Refining a minibinder against a Rhizobiaceae EF-hand domain-containing protein

The surface this binder covers is mostly a set of beta strands bearing aromatic and aliphatic side chains, bordered by a polar turn and by loops and helices near the N-terminus. It belongs to an EF-hand domain-containing protein from Rhizobiaceae.

Target sequence: MSSLAILMAVAPSVASAQQPLLSDPEIYEKDHYRKECPGVLFGDGFIKRFDVNNDGLIDAVVNHGEMTCKGQKGIGCTEEGCPNNFYLQVKEGGYFMIATAQIYGYDFVKRFGNMVFVFKMHPKYCNRTEKPDCEMTVRIRGAQMVTISKK

Starting minibinder, 91 residues: QVLIDLKGFTPDRLMNRAAYLIVLIKDTKEDRDGYADQIVEMLKYVKKNLPKEIKIEFLKVVEKNLPLLKKNKEYYDKIKKEAKKVEKSVQ

Folding the sequences together gives this model.
């Protein structure tokens, strides 16, 4: 906040939004899928927690490919990969979802001085009908997912 | 586009996202255009794809938070214009 904001006005925080904050994504997503698929199992990779936008708060990525429902691995998975949901933590402790992507997997690595996601996706996202898979590099800037390149 | 697949959001996720993007427009200088565009895209998505009851709830959330943007008139007007289209679609 700039020094201009101190007098006569309270700068609202994210917690002052007129909407309830979401609970922890792990709890929210697990509760949902326990209802949709009684007996669902969650693998170790179901949630990963790390700072995705360099704001000092630990965020979350939920991978639907890490669920097993009645012996079948993955919920919502197709030949285009599995849904992965991206949540940012706000400084007041809650979360909001900023994106979902149908991907085969991702790495979170440093490139060109920034932490970026490298998604492995279906060839169609690189305008191809066949292999190789699309490699899409994205960065989360603030609360936006920005595509840097694809090949 | 592909990375913000709105059909993968439940209605309460959409409402939560819209509210916090409005707060981010108010509280940050960076990326305001992007946040406003995303809110507009969500309003278009809700209008086209979701039932009347959800449209009404989504509108309530947006309208309740829009006054936070009173000093950011460009973004207020952009979002309000699109919200009015959703409002007309439920009348």
């Amino acid at each position: 906040m700039s020094s201009l904001a101190i007098l006569m006005a309270v700068a609202p925080s994210v917690a002052s939004a007129q909407q309830p904050l979401l609970s922890d994504p792990e709890i929210y997503e697990k509760d949902h899928y326990r209802k949709e698929c009684p007996g669902v199992l969650f693998g170790d990779g179901f949630i990963k927690r790390f700072d995705v936008n360099n704001d000092g708060l630990i965020d979350a990525v939920v991978n639907h490919g890490e669920m097993t429902c009645k012996g079948q691995k993955g919920i919502g998975c197709t030949e285009e990969g599995c849904p992965n949901n991206f949540y940012l933590q706000v400084k007041e402790g809650g979360y909001f979802m900023i994106a979902t992507a149908q991907i085969y997997g991702y790495d979170f690595v440093k490139r060109f001085g920034n932490m970026v996601f490298v998604f492995k996706m279906h060839p169609k996202y690189c305008n191809r009908t066949e292999k190789p898979d699309c490699e899409m590099t994205v960065r989360i800037r603030g609360a936006q997912m920005v595509t840097i390149s694809k090949k | 586009q592909v990375l913000i697949d709105l059909k993968g959001f439940t209605p309460d996720r959409l409402m939560n996202r819209a509210a916090y993007l409005i707060v981010l427009i108010k509280d940050t200088k960076e990326d305001r255009d992007g946040y406003a565009d995303q809110i507009v895209e969500m309003l278009k998505y809700v209008k086209k794809n979701l039932p009347k009851e959800i449209k009404i709830e989504f509108l309530k959330v947006v309208e309740k938070n829009l006054p936070l943007l009173k000093k950011n008139k460009e973004y207020y007007d952009k979002i309000k214009k699109e919200a009015k289209k959703v409002e007309k679609s439920v009348q």

The binder's opening loop lies against target Met121 and Met145, its first helix runs past target Tyr28, Phe96 and Leu21, and its second helix meets target Gln144. All structures and binding changes described here are computed, and none is measured in a laboratory. Each variant is compared with the parent sequence, meaning the best design up to that point.

1. The first variant is A18V+Y20I+D31Y+K64P. Binder Ala18 has no lasting target contact, while Tyr20 rests on target Leu21 and Phe96, Asp31 pairs with target Arg141 and Gln144, and Lys64 touches target Gln18. With these replacements applied, predicted binding is greatly reduced, and the parent sequence stays. No reliable bound arrangement emerges. Losing a ring, losing a salt bridge and placing proline in a helix could each contribute.

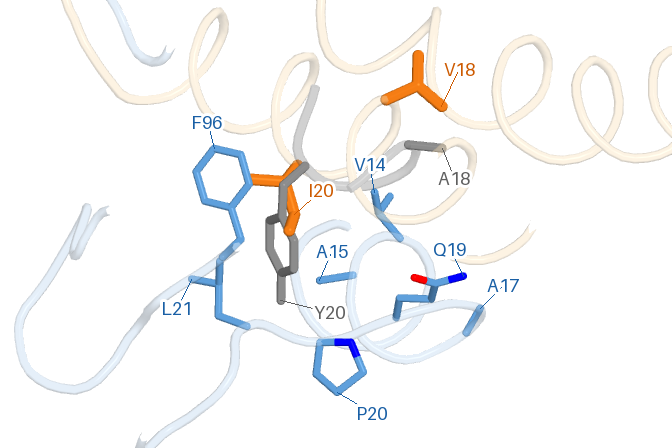
Y20I and A18V near target Gln19, Leu21 and Phe96, with old side chains gray, new ones orange and target residues blue. In every panel, a dashed line is a polar contact in that particular model; the text goes by what most predictions agree on, which may be fewer bonds.

2. N16T replaces a first-helix asparagine that leans on target Phe96. If you make this replacement, predicted binding goes up, and the variant becomes the parent sequence. Thr16 keeps that contact, reaches target Leu21 and hydrogen-bonds to the backbone of target Pro20, while binder Arg17 settles against Phe96. Threonine's methyl and hydroxyl probably suit a spot where nonpolar side chains adjoin exposed backbone.

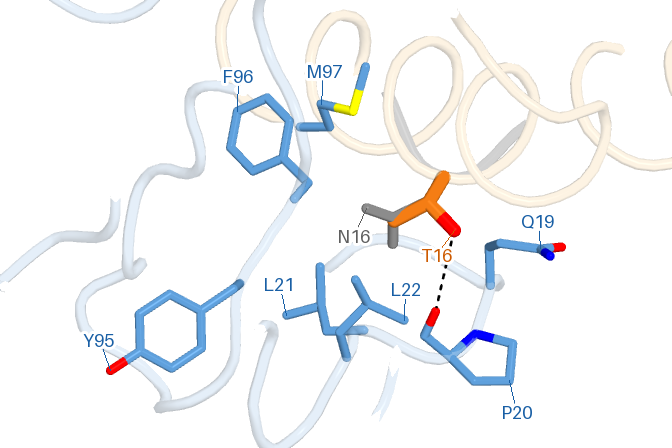
N16T beside target Pro20, Leu21 and Phe96.

3. K26R alters a first-helix lysine with no persistent partner on the target. The replacement seems not to matter for modelled binding and is not kept. Arg26 only grazes target Ser13, suggesting a peripheral position, and binder Asp12 loses its packing against target Tyr28 at no evident cost.

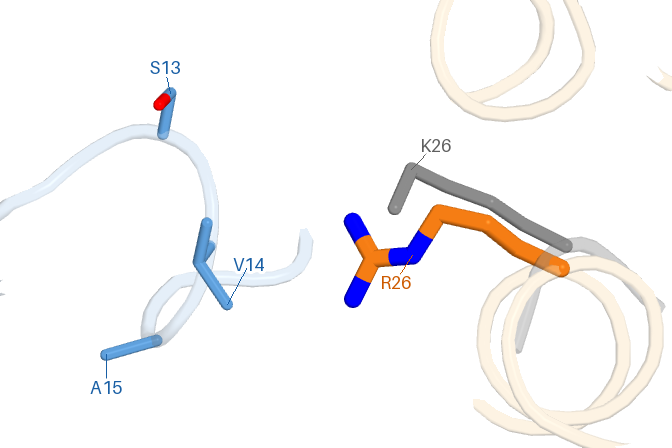
K26R with target Ser13, Val14 and Ala15.

4. Y20L replaces the tyrosine that now covers target Leu21, Val90 and Phe96 and hydrogen-bonds to target Glu92. In this mutant, computed binding is sharply diminished, so Tyr20 stays. The complex can no longer be modelled with confidence. Since leucine is hydrophobic too, this patch probably needs the breadth of an aromatic ring.

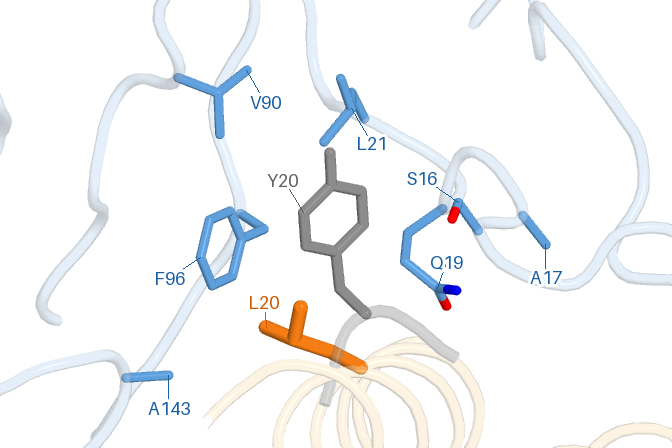
Y20L among target Leu21, Val90 and Phe96.

5. L3F+R13H changes two sites. Binder Leu3, in the opening loop, touches target Phe119, Met121, Met136, Val138 and Met145. Binder Arg13, in the first helix, meets target Tyr28, Tyr87 and Met97 and forms a salt bridge with Glu29. The variant is predicted to perform better than the parent sequence and takes its place. Phe3 lies among the same methionines and adds target Ala101, while His13 gives up the salt bridge but still hydrogen-bonds to Tyr87 and now packs against it. Flexible methionines accommodate rings well, although either replacement could supply the gain.

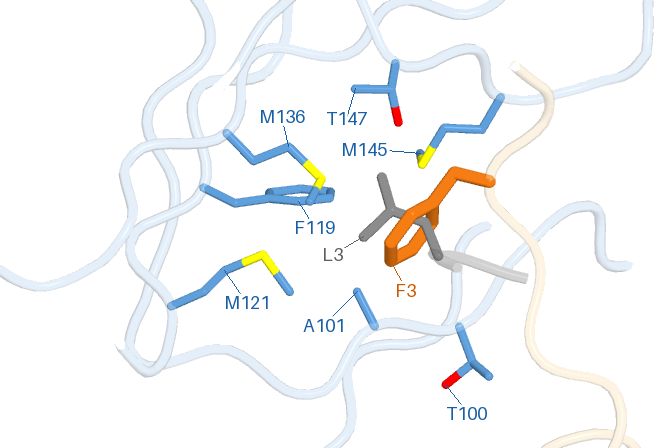
L3F among target Ala101, Met121, Met136 and Met145.

6. D12Y+K84E replaces a first-helix aspartate hydrogen-bonded to target Tyr28 and a fourth-helix lysine outside the interface. Carrying both, the binder is expected to attach far less firmly, and the pair is dropped. Tyr12 rests on target Leu22 and Tyr28 and bonds to the Pro20 backbone instead of Tyr28, while Glu84 stays clear of the target. Binder Thr16 loses target Leu22, so the larger ring may unsettle its neighbours.

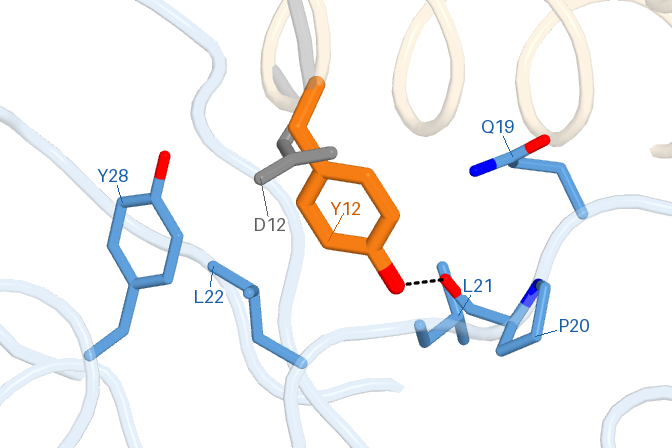
D12Y beside target Gln19, Pro20, Leu22 and Tyr28.

7. D12Y alone replaces the same aspartate next to target Tyr28. With it applied, predicted binding is reduced, and the parent sequence stands. Tyr12 touches target Leu22 and Tyr28 without a hydrogen bond. Binder Arg17 gains bonds to the target backbone, but binder Phe9, Thr16 and Val23 each lose some packing. In this background, the rearrangement apparently costs more than it returns.

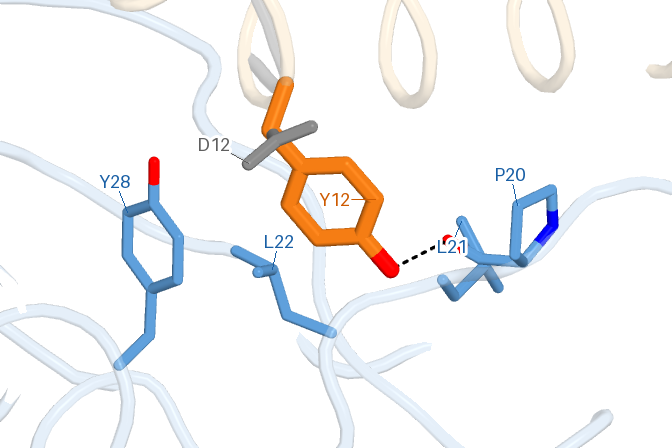
D12Y with target Leu21, Leu22 and Tyr28.

8. K84E alone reverses the charge of the fourth-helix lysine, which has no regular target contact. If you make this change, computed binding stays put, and it is not carried forward. Glu84 finds no partner either. This points to D12Y as the main liability in variant 6, though the contacts do not explain why the pair suffers more.

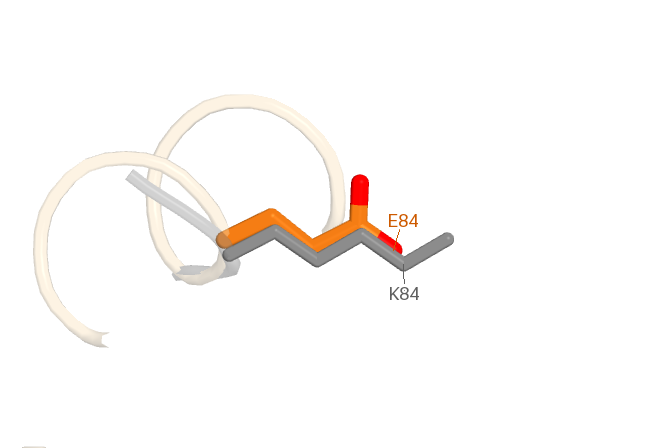
K84E, with no target residue near enough to draw.

9. F3L+T16N restores two starting residues, where Phe3 sits in the target's methionine cluster and Thr16 touches target Leu21 and Leu22. The pair seems to hurt modelled binding badly and is discarded. Leu3 retains only target Phe119 and Met145, while Asn16 bonds to target Gln19 but loses Leu21. Thinner nonpolar packing is a plausible cause, with each site's share unknown.

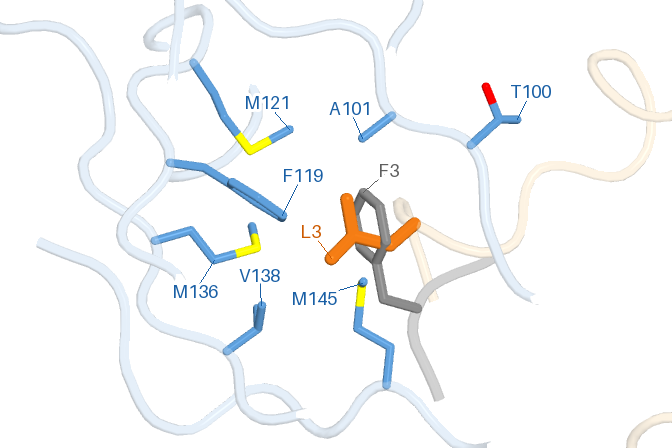
F3L among target Phe119, Met121, Met136 and Met145.

10. D12Y+R17L+Y20W+G34S spans two helices. Binder Asp12 bonds to target Tyr28, Arg17 touches target Phe96, Tyr20 covers target Ala17, Leu21 and Phe96, and Gly34 brushes target Gln144. In this mutant, predicted binding is enhanced, and all four replacements enter the parent sequence. Leu17 lies on target Phe96 and Ile98, and Trp20 spans target Leu21, Val90 and Phe96. Ser34 hydrogen-bonds to target Gln144, and Tyr12 to the target backbone at Pro20. Fuller hydrophobic coverage and the serine's bonds may both help, but no replacement is isolated, and Tyr12, unfavorable earlier, may simply be a passenger.

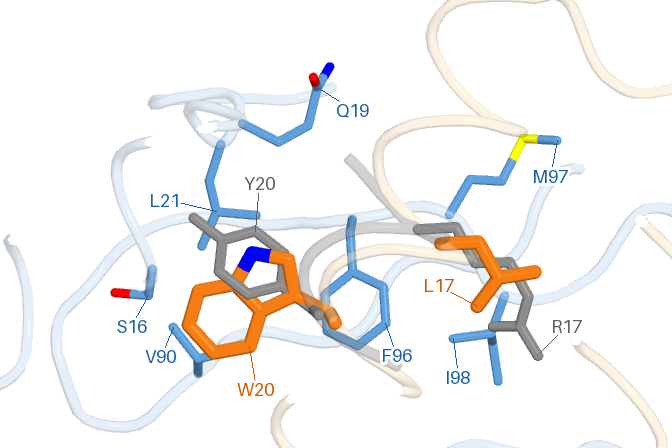
Y20W and R17L against target Leu21, Val90, Phe96 and Ile98.

11. F3L+K64S shrinks the loop residue touching target Ala101, Met121, Met136 and Met145, along with the third-helix lysine touching target Gln18. The variant is predicted to perform worse than the parent sequence, which is retained. Leu3 keeps the backbone hydrogen bond to Met145 but packs against that residue alone, and Ser64 loses Gln18. The echo of variant 9 suggests that leucine underfills the site, although K64S may contribute.

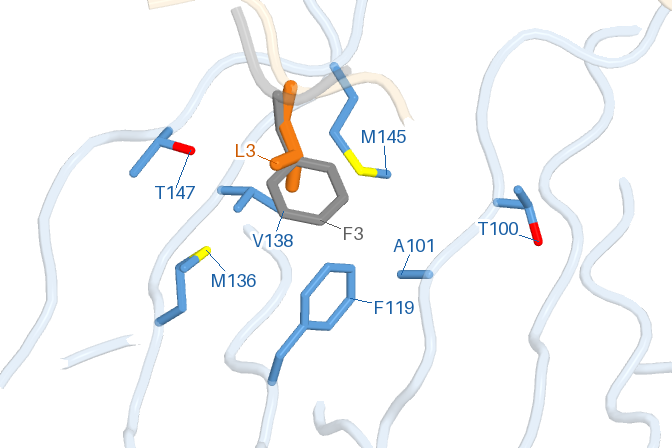
F3L near target Ala101, Met136 and Met145.

12. Y12N removes the tyrosine that leans on target Leu22 and bonds to the backbone of target Pro20. Carrying it, the binder is expected to attach about as firmly, and the parent sequence keeps Tyr12. Asn12 merely skims target Gln19, so the tyrosine's contacts appear dispensable.

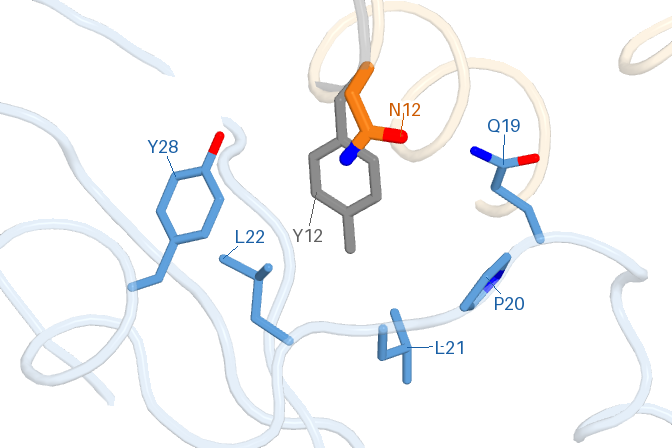
Y12N beside target Gln19, Pro20 and Leu22.

13. V2E+H13Y+W20M+Q38Y reaches across the interface. Binder Val2 and Gln38 both meet target Gln144, His13 bonds to target Tyr87, and Trp20 covers the patch around target Phe96. With these replacements applied, computed binding is severely reduced, and none is kept. The binder has no dependable placement from which to read contacts. Losing the ring at position 20 fits variants 1 and 4, but the added charge or either bulky tyrosine could also be responsible.

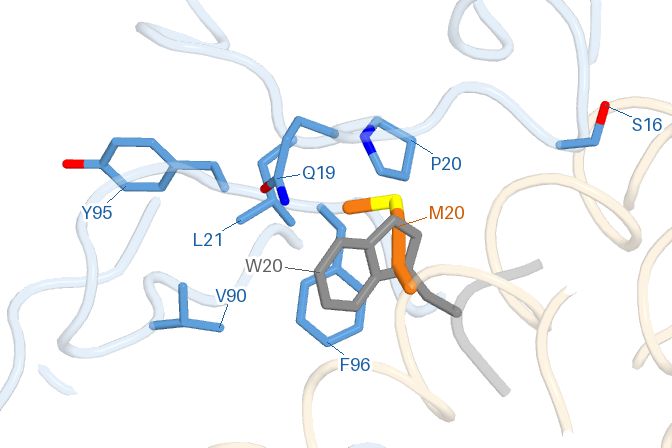
W20M among target Leu21, Val90 and Phe96.

14. E30K reverses the charge of a loop glutamate that makes no sustained target contact. If you make this replacement, predicted binding holds roughly level, and the parent sequence is unchanged. Lys30 also stays unengaged, probably too exposed to solvent for nearby target Arg141 to matter.

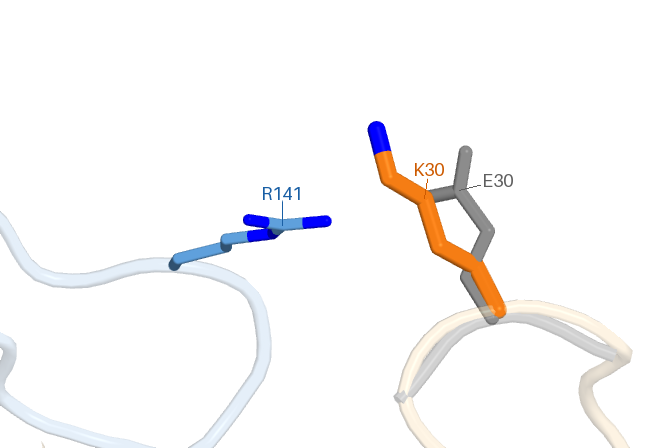
E30K near target Arg141.

15. F3P+T16Q replaces Phe3, which fills the methionine cluster and pairs with the backbone of target Met145, and Thr16, now against target Gln19 and Phe96. The combination seems to hurt predicted binding greatly and is set aside. Pro3 loses hold of the target, and binder Gln1 and Val2 lose contacts too, whereas Gln16 still touches Gln19 and Phe96. Proline lacks both an aromatic ring and a backbone NH, so release of the loop is the likelier cause, though it is not tested separately.

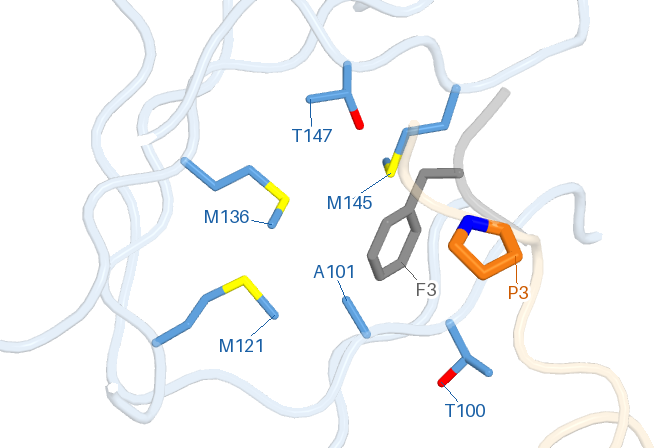
F3P near target Met121, Met136, Met145 and Thr147.

The best design overall is variant 10, which carries L3F+D12Y+R13H+N16T+R17L+Y20W+G34S relative to the start. It is predicted to bind far better than the starting design, with a confidently modelled interface.

Final sequence: QVFIDLKGFTPYHLMTLAAWLIVLIKDTKEDRDSYADQIVEMLKYVKKNLPKEIKIEFLKVVEKNLPLLKKNKEYYDKIKKEAKKVEKSVQ

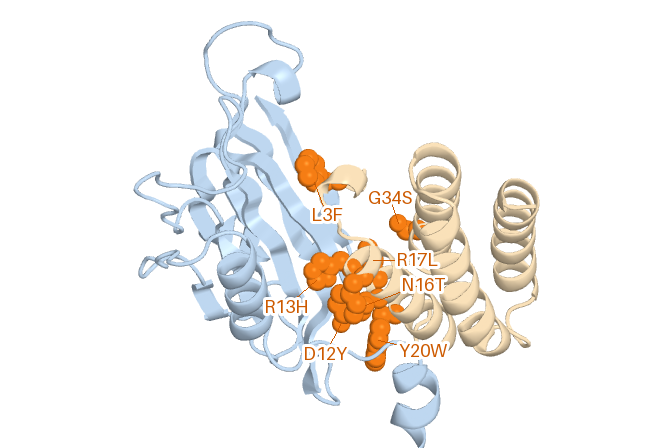
The whole final complex, with the target pale blue, the binder pale orange and side chains that differ from the start as orange spheres.

The predictions favor a binder with two aromatic anchors. Position 20 calls for tryptophan or tyrosine over target Leu21, Val90 and Phe96. Position 3 does best with phenylalanine among the target's methionines, its backbone free to pair with Met145, although it is only ever changed alongside other positions.

Between the anchors, threonine is favored over asparagine at binder position 16. Binder His13 against target Tyr87, Leu17 against target Phe96 and Ile98, and Ser34 bonded to target Gln144 all belong to favored combinations, without individual proof. Binder Phe9 on the target strand and Asp31 paired with target Arg141 persist in the best design.

The models show little to gain from the replacements tried at binder positions 26, 30 and 84, and no need for a ring at 12. They argue against nonaromatic side chains at 20 and, less directly, against leucine or proline at 3.